# Antibody Fv design against a TfoX/Sxy family protein

The target was a TfoX/Sxy family protein from Rhodobacterales, possibly a single domain of it: MSLSDGDIAFAVDLFADLGALTTRKMFGGMCLYHDGTVFALQSSDGRLYLKTKDPIGLFDSQTDQFHNMPYYAVPEDLLDDPDAACAAARTALMALA

The starting Fv, numbered sequentially along each chain: VH: QVQLQQPGAELVKPGASVKLSCKASGYTFTENRMNWVKQRPGQGLEWIGNIYPRNGRTNYNEKFKRKATLTVDTSSSTAYMQLSSLTSDDSAVYYCVRHDPVNPGKVYWGQGTLVTVSA VL: DIVMTQAAPSVSVTPGESVSISCRSSKSLQLRPGRHRLYWFLQRPGQSPQLLIYRGSNRASGVPDRFSGSGSGTAFTLRISRVEAEDVGVYYCLQYSKGRSTFGAGTKLELK

Backbone model:
């Protein structure tokens, strides 16, 4: 199934303080971009992943990987804490640059 | 290495205010919450509140909302807590603590500042 | 705010014995099975507190495996096996949810 408007709104709101957000729907899910750089993926079931090659360094744990792609699930601790979620996203973005 | 530098002691008079400092180094100051914790002599730990340095957003324990004010200076990587209208009940050690759900296994405590309120 | 209760203010143990310290929360701290918004700290005499356990059961770096955290929902236990003199101090549980924290009152561990 595809993402609901509520799922998309949740993801956008969670990362809003990052600024310069854009989104594109892809393969039943959605990718989130900051200033043109992809940093997050929301799968068709609404689950959020950050793009990183080092999930242990980013999250202090090996979270679930989105298939075989460099996207790892955002820990549940962060889903009700936009400041912490954005901090993780900024760390991931700096490592991609 | 992560370091949180606090002055060792402050001697203050009842009714005055004091501004405690916590200078951070060894990590990204703006992306990690700074917490403040009170401990009276021989007693337990009390969480006062925290501040997120990037945006200045604060959370306060209800008990301390009228007592403590948390601020930061990001240019110097320093967090501050102002305690107002001091009484003998405010005599305690005050710790700054880097503690954030982003890095839950990486918690760092300052050495603490002993505040003594004495007439 | 979430209330954290450590019912035992102290415990006395013989060196080499095992001990358990309990902590309860007024609301569920569960994120998922085996992962909770719960932390354990040790404060040795004259020192700043040190992290022992995070997320309910994960040992912090450098913490010996004789320390273990367990529990579910609202009830949590720190177990210390083969207690040593260096384990003397006060043990605090802490919850950290939605940017806010609450400490338990602490449990003092003393040697006989």
């Amino acid at each position: 199934m595809s993402l609901s408007d509520g799922d998309i709104a949740f993801a956008v709101d969670l990362f809003a303080d990052l600024g310069a957000l854009t989104t594109r729907k892809m393969f039943g899910g959605m990718c989130l971009y900051h200033d043109g750089t992809v940093f997050a993926l929301q799968s068709s079931d609404g689950r959020l992943y950050l793009k990183t090659k080092d999930p242990i360094g980013l999250f202090d744990s090996q979270t679930d990987q989105f298939h075989n792609m460099p996207y790892y699930a955002v820990p549940e601790d962060l889903l009700d804490d936009p400041d912490a979620a954005c901090a993780a996203a900024r760390t991931a973005l700096m490592a991609l640059a | 290495q992560v370091q949180l530098q606090q002055p060792g002691a402050e001697l203050v008079k009842p009714g005055a205010s004091v501004k405690l400092s916590c200078k951070a180094s060894g990590y990204t100051f703006t992306e990690n919450r700074m917490n403040w914790v009170k401990q009276r002599p021989g007693q337990g730990l009390e969480w006062i509140g925290n501040i997120y340095p990037r945006n200045g957003r604060t959370n306060y324990n209800e008990k301390f909302k009228r007592k403590a004010t948390l601020t930061v200076d990001t240019s110097s990587s320093t967090a501050y807590m102002q305690l107002s209208s001091l009484t003998s009940d405010d005599s305690a050690v005050y710790y700054c603590v880097r503690h954030d759900p982003v890095n839950p296994g990486k918690v760092y405590w300052g050495q603490g500042t002993l505040v003594t309120v004495s007439a | 705010d979430i209330v954290m209760t450590q019912a035992a203010p102290s415990v006395s143990v013989t060196p080499g014995e095992s001990v358990s310290i309990s902590c309860r929360s007024s609301k569920s701290l569960q994120l998922r099975p085996g992962r909770h918004r719960l932390y354990w700290f040790l404060q040795r005499p004259g020192q700043s507190p040190q992290l022992l356990i995070y997320r309910g059961s994960n040992r912090a770096s450098g913490v010996p495996d004789r320390f273990s955290g367990s529990g579910s929902g609202t009830a949590f236990t720190l177990r210390i096996s083969r207690v040593e003199a260096e384990d003397v101090g006060v043990y605090y549980c802490l919850q950290y949810s939605k940017g806010r924290s609450t400490f338990g009152a602490g449990t003092k561990l003393e040697l006989k």

All structures and binding effects here were computed rather than measured, and may be mistaken.

Variant 1. Taken on its own, heavy K106Y appeared to strongly disfavor predicted binding. The CDR-H3 lysine had only grazed target D60, and with tyrosine the complex could not be modelled reliably. Losing a positive charge near an aspartate may have mattered, as may the added bulk. The starting design remained the incumbent.

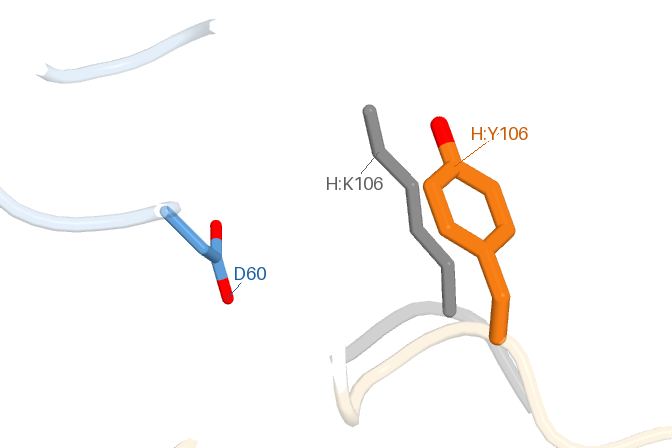
Heavy K106Y near target D60, with the old side chain gray, the new one orange and target residues blue. Dashes in these pictures mark polar contacts in a single prediction; the text counts only contacts that most of the models share.

Variant 2. Given heavy R54M + heavy G105K, the model expected greatly diminished binding. In CDR-H2, R54 had rested against target R90 despite their like charges, while the backbone of G105 in CDR-H3 had hydrogen-bonded to target D60. No dependable pose emerged, so neither swap could be singled out, and both were dropped.

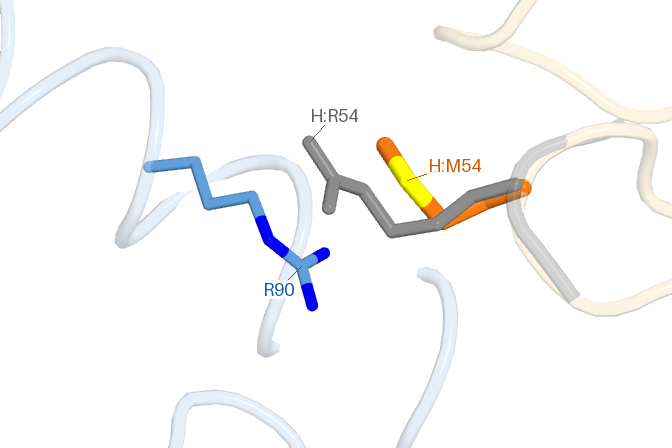
Heavy R54M beside target R90.

Variant 3. With heavy R33N in the binder, predicted binding went down. This CDR-H1 arginine had formed salt bridges with target D81 and D83, whereas the shorter, neutral asparagine held no lasting contact. CDR-H3 rearranged its contacts, gaining some at target A84 and A88 and losing one at L78, which apparently did not make up for the missing charge pairing. R33 stayed.

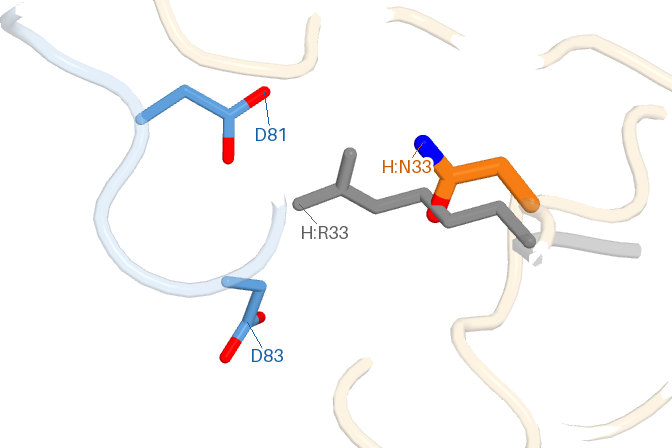
Heavy R33N with target D81 and D83.

Variant 4. Taken together, heavy Y52K + light L31T appeared to strongly disfavor predicted binding. Y52 in CDR-H2 had lain against target D83, and L31 in CDR-L1 against target E76 and D77. The pair removed an aromatic ring and shortened a hydrophobic side chain, leaving no trustworthy pose to show which mattered. The incumbent stood.

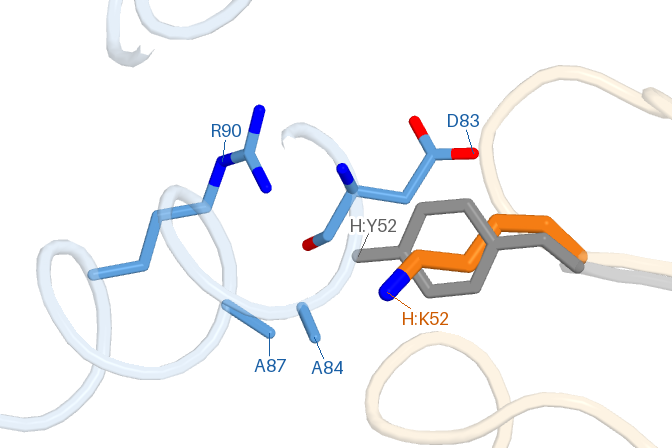
Heavy Y52K overlaid on the earlier pose, with target D83, A84, A87 and R90.

Variant 5. For heavy N55G + light G99N, the model expected much weaker binding. Glycine removed the CDR-H2 amide that had hydrogen-bonded to target D83, while asparagine added a side chain where CDR-L3 had only brushed target D81. Either could have unsettled its loop, but the complex was too uncertain to tell. Neither was kept.

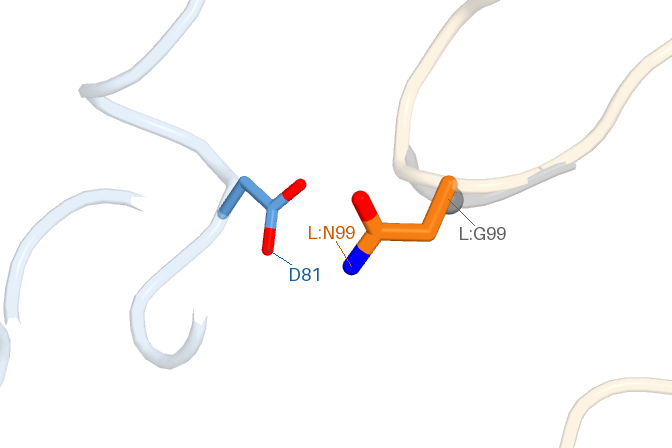
Light G99N overlaid on the earlier pose, near target D81.

Variant 6. When heavy N103R was made, predicted binding went up. Like the asparagine, the CDR-H3 arginine made only glancing contact with target G57, L58 and D60. Elsewhere, heavy V102 gained packing against target A88, and light R37 against target D77. Extra positive charge may have suited this acidic surface, although no new salt bridge explained the gain. This variant became the incumbent.

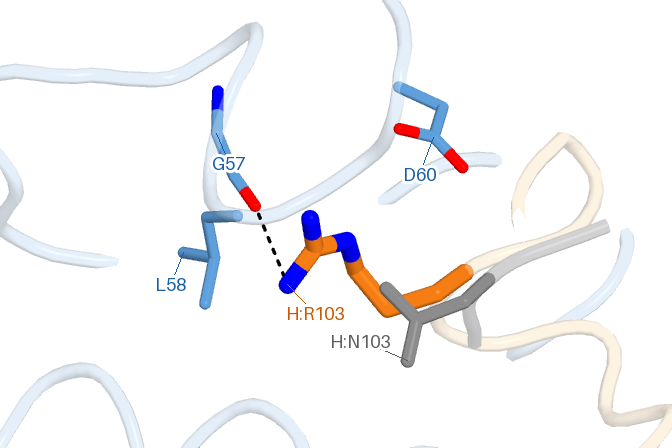
Heavy N103R with target G57, L58 and D60.

Variant 7. By itself, light Y96R appeared to disfavor predicted binding. Neither residue held a steady target contact from this CDR-L3 position. Light R55 lost a hydrogen bond to target S61, while heavy R103 gained packing against target F59. The effect was presumably indirect, and showed that added positive charge was not favored everywhere. Y96 stayed.

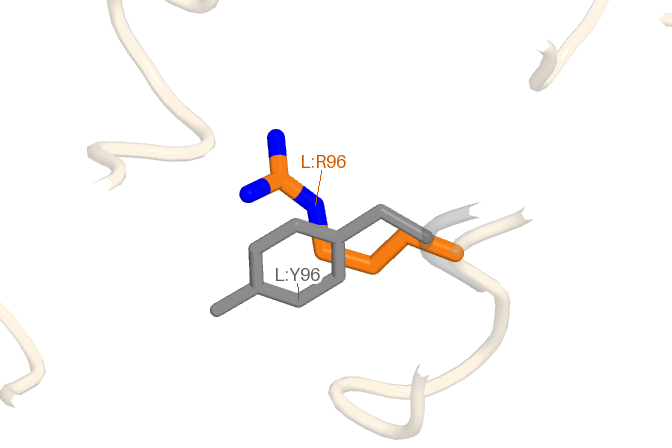
Light Y96R, with no target residue close enough to draw.

Variant 8. Given heavy R54F + light G99N, the model expected diminished binding. Phenylalanine kept the packing against target R90 without the like charge, and N99 still only skimmed target D81. New contacts appeared, including a hydrogen bond from light Y96 to D81, but heavy E31 lost its salt bridge to R90 and light R35 its bridge to target E76. Those losses may have outweighed the gains, and the pair was dropped.

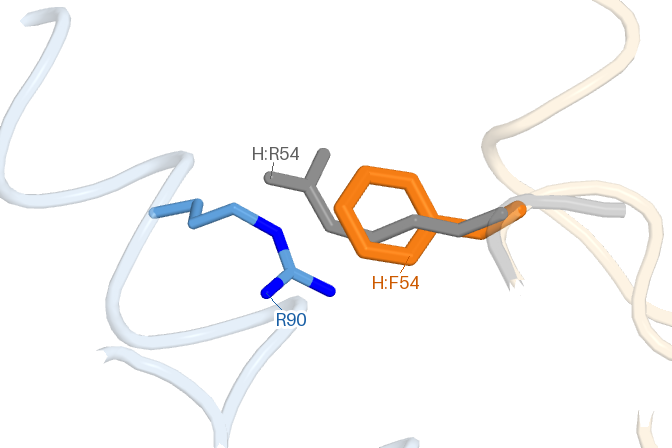
Heavy R54F beside target R90.

Variant 9. With heavy Y52I, predicted binding fell sharply. Isoleucine still packed against target D83, while light R32 lost packing with target E76 and light R55 its hydrogen bond to target S61. These changes hardly explained so large a drop. A branched side chain may have been a poor substitute for a flat ring against this helix. The incumbent held.

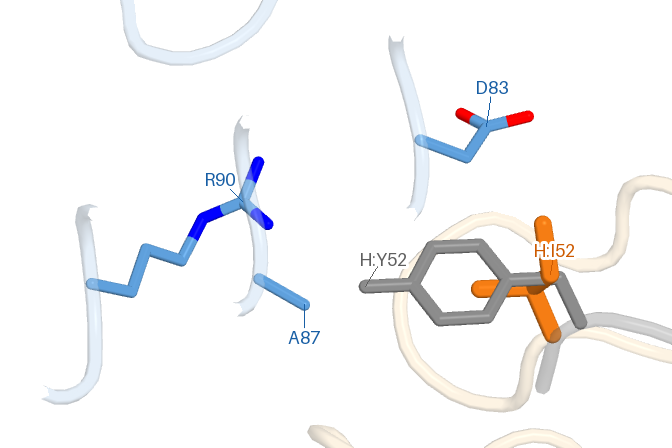
Heavy Y52I with target D83, A87 and R90.

Variant 10. Taken on its own, heavy E31N appeared to strongly disfavor predicted binding. The CDR-H1 glutamate had formed a salt bridge with target R90, a basic residue in a mostly acidic site. Asparagine had neither the charge nor the reach, and the model settled on no credible pose. That bridge was probably an anchor, and E31 stayed.

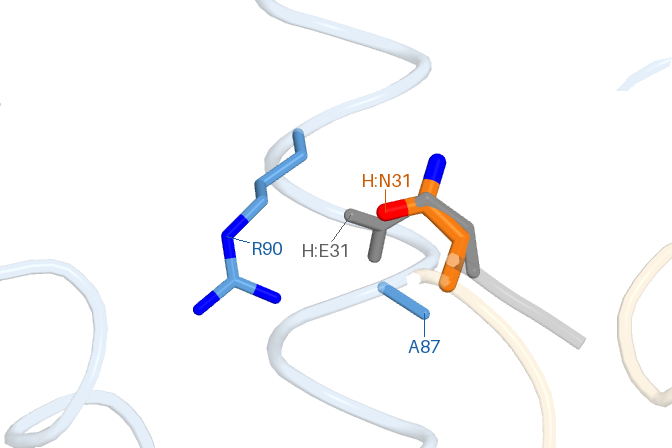
Heavy E31N overlaid on the earlier pose, with target A87 and R90.

Variant 11. With heavy Y52H + heavy R103N, the model expected greatly diminished binding. The first swap put a smaller, more polar ring where tyrosine had met target D83. The second undid the favorable swap near target G57, L58 and D60. That reversal probably cost something, but histidine's share was unknown and no reliable pose resulted. Both were discarded.

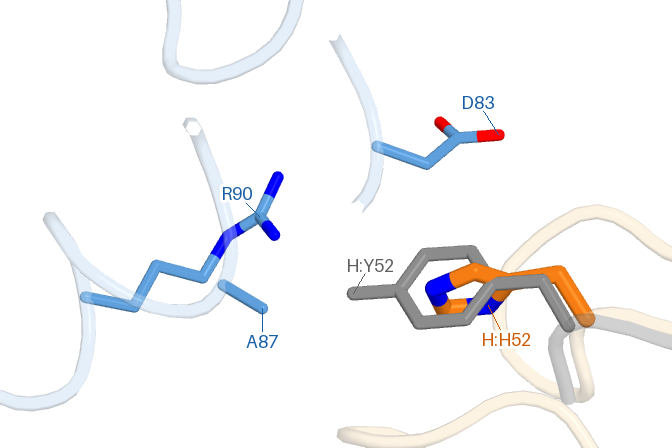
Heavy Y52H overlaid on the earlier pose, with target D83, A87 and R90.

Variant 12. When heavy D100E was made, predicted binding dropped steeply. The aspartate had made only marginal contact with target A84, yet lengthening it by a methylene left the complex without a convincing pose. The contacts did not account for this; the shorter side chain may have helped hold CDR-H3 in shape. D100 was retained.

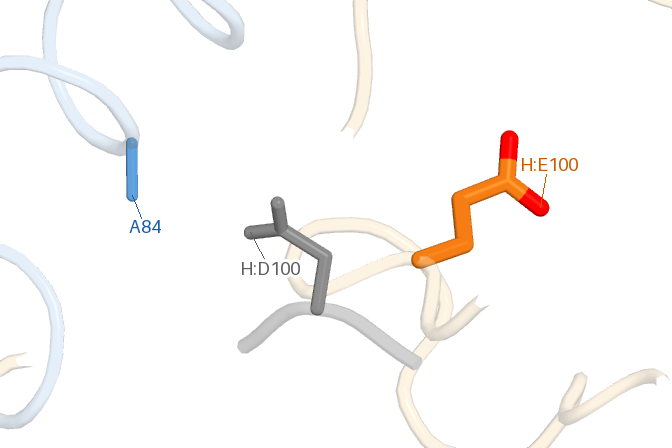
Heavy D100E overlaid on the earlier pose, near target A84.

Variant 13. As a pair, heavy P104R + light R37F appeared to disfavor predicted binding. P104 had packed against target D60, while R37 in CDR-L1 had packed against target D77 and formed a salt bridge with D80. The binder took a different pose, with F37 scarcely reaching D80. R104 packed against target M1, bridged to D7 and hydrogen-bonded to the backbones of S2 and D45. The new contacts apparently did not repay the old arrangement, and the incumbent stood.

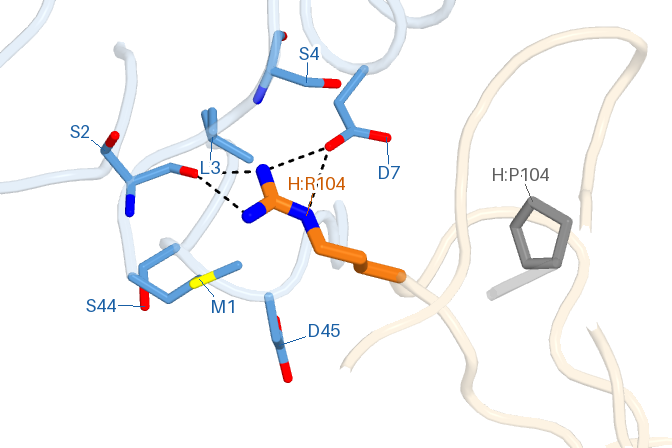
Heavy P104R with the old binder overlaid on the new pose, among target M1, S2, D7 and D45.

Variant 14. Given heavy Y52F + heavy R54H, the model expected improved binding. F52 kept the contact with target D83 and added A87, while H54 packed against target R90 without arginine's like charge. Heavy E31 also gained packing against A87 and R90, though light R32, R37 and R55 each gave up a contact. A closer, less repulsive fit along the helix was a plausible reason, but neither swap was tested alone. The pair joined heavy R103 in the new incumbent.

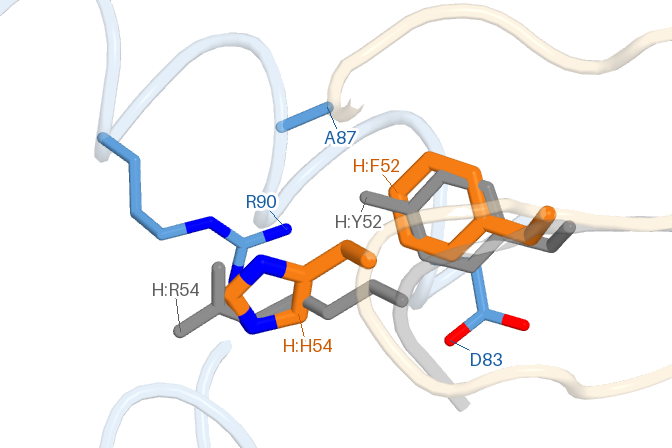
Heavy Y52F + heavy R54H with target D83, A87 and R90.

Variant 15. With heavy K106R + light L31N, predicted binding went down. In the incumbent, K106 packed against target D60 and formed a salt bridge with it, and arginine did the same. N31 kept leucine's packing against target E76 but traded packing for a hydrogen bond at D77, and light R32 regained packing with E76. Lost hydrophobic contact may have been the cost, though the swaps were not separated. Neither was kept.

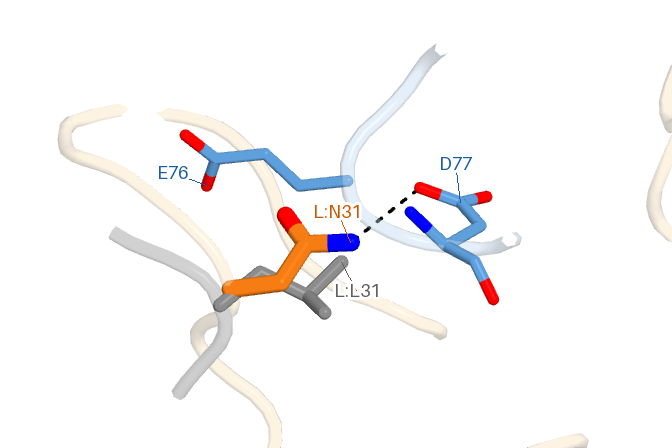
Light L31N with target E76 and D77.

Variant 16. On its own, heavy R33E appeared to strongly disfavor predicted binding. It put an acid where arginine had paired with target D81 and D83, and no reliable pose remained. Repulsion was the likely cause, consistent with the milder loss from neutral asparagine in variant 3. R33 again stayed.

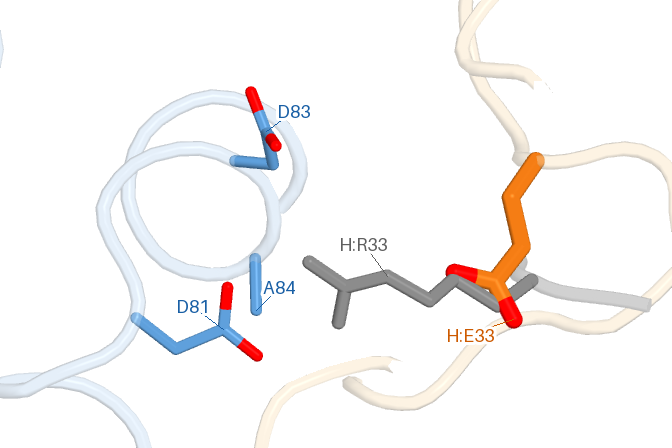
Heavy R33E with target D81, D83 and A84.

Variant 17. Given heavy G105S, the model expected improved binding. By this stage the glycine made only faint contact with target D60. Serine restored the backbone hydrogen bond seen in the starting design and added another through its side chain. A small hydroxyl donor probably suited the nearby carboxylate while demanding little room. This variant became the incumbent.

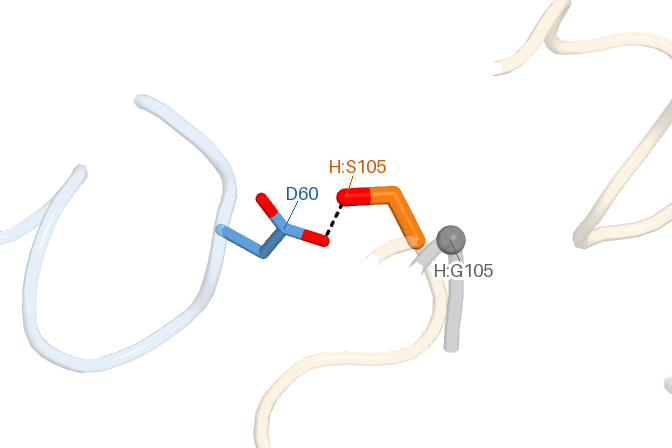
Heavy G105S beside target D60.

Variant 18. When light S101L was made, predicted binding went down. Neither side chain at this CDR-L3 position stayed in contact with the target. Heavy V102 gained packing against target F59 and L78, and heavy R103 against F59, so the contacts left the decline unexplained. S101 was retained.

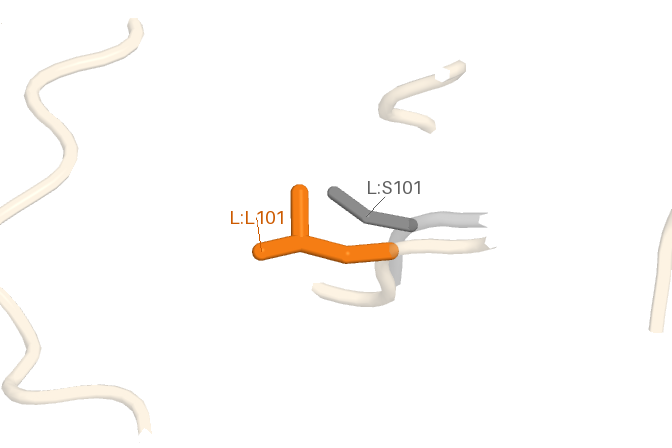
Light S101L, with no target residue close enough to draw.

The best design was variant 17, carrying heavy Y52F + R54H + N103R + G105S. Its interface was modelled with confidence, and its predicted binding was far better than the starting design's.

Final sequence: VH: QVQLQQPGAELVKPGASVKLSCKASGYTFTENRMNWVKQRPGQGLEWIGNIFPHNGRTNYNEKFKRKATLTVDTSSSTAYMQLSSLTSDDSAVYYCVRHDPVRPSKVYWGQGTLVTVSA VL: DIVMTQAAPSVSVTPGESVSISCRSSKSLQLRPGRHRLYWFLQRPGQSPQLLIYRGSNRASGVPDRFSGSGSGTAFTLRISRVEAEDVGVYYCLQYSKGRSTFGAGTKLELK

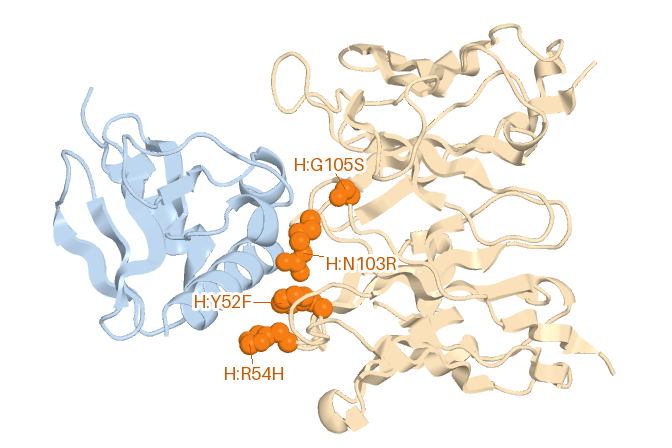
The final complex, with the target pale blue, the binder pale orange and the changed side chains as orange spheres.

The predictions favored positive side chains facing the target's acids. Heavy R33 paired with target D81, and heavy R57 with D17 and D83. Light R32 and R35 paired with target E76, light R55 with D77 and light R37 with D80, although only heavy R33 among these was tested singly. Target R90 called for the opposite charge, supplied by heavy E31.

Along the helix bearing target D83, A87 and R90, the predictions favored a six-membered aromatic ring at heavy 52, best as phenylalanine paired with histidine at heavy 54, with heavy N55 hydrogen-bonding to D83. Around target D60 they favored arginine at heavy 103, a small donor at heavy 105 and lysine at heavy 106. Nonpolar packing came from heavy P101 on target L78, heavy V102 on A84 and A88, and light L31 on E76 and D77.

The predictions argued against removing or reversing the charge at heavy 33, neutralizing heavy 31, or placing isoleucine at heavy 52 or tyrosine at heavy 106. They also favored leaving heavy D100, light Y96 and light S101 alone, since swaps there weakened modelled binding even though these residues made little or no contact with the target.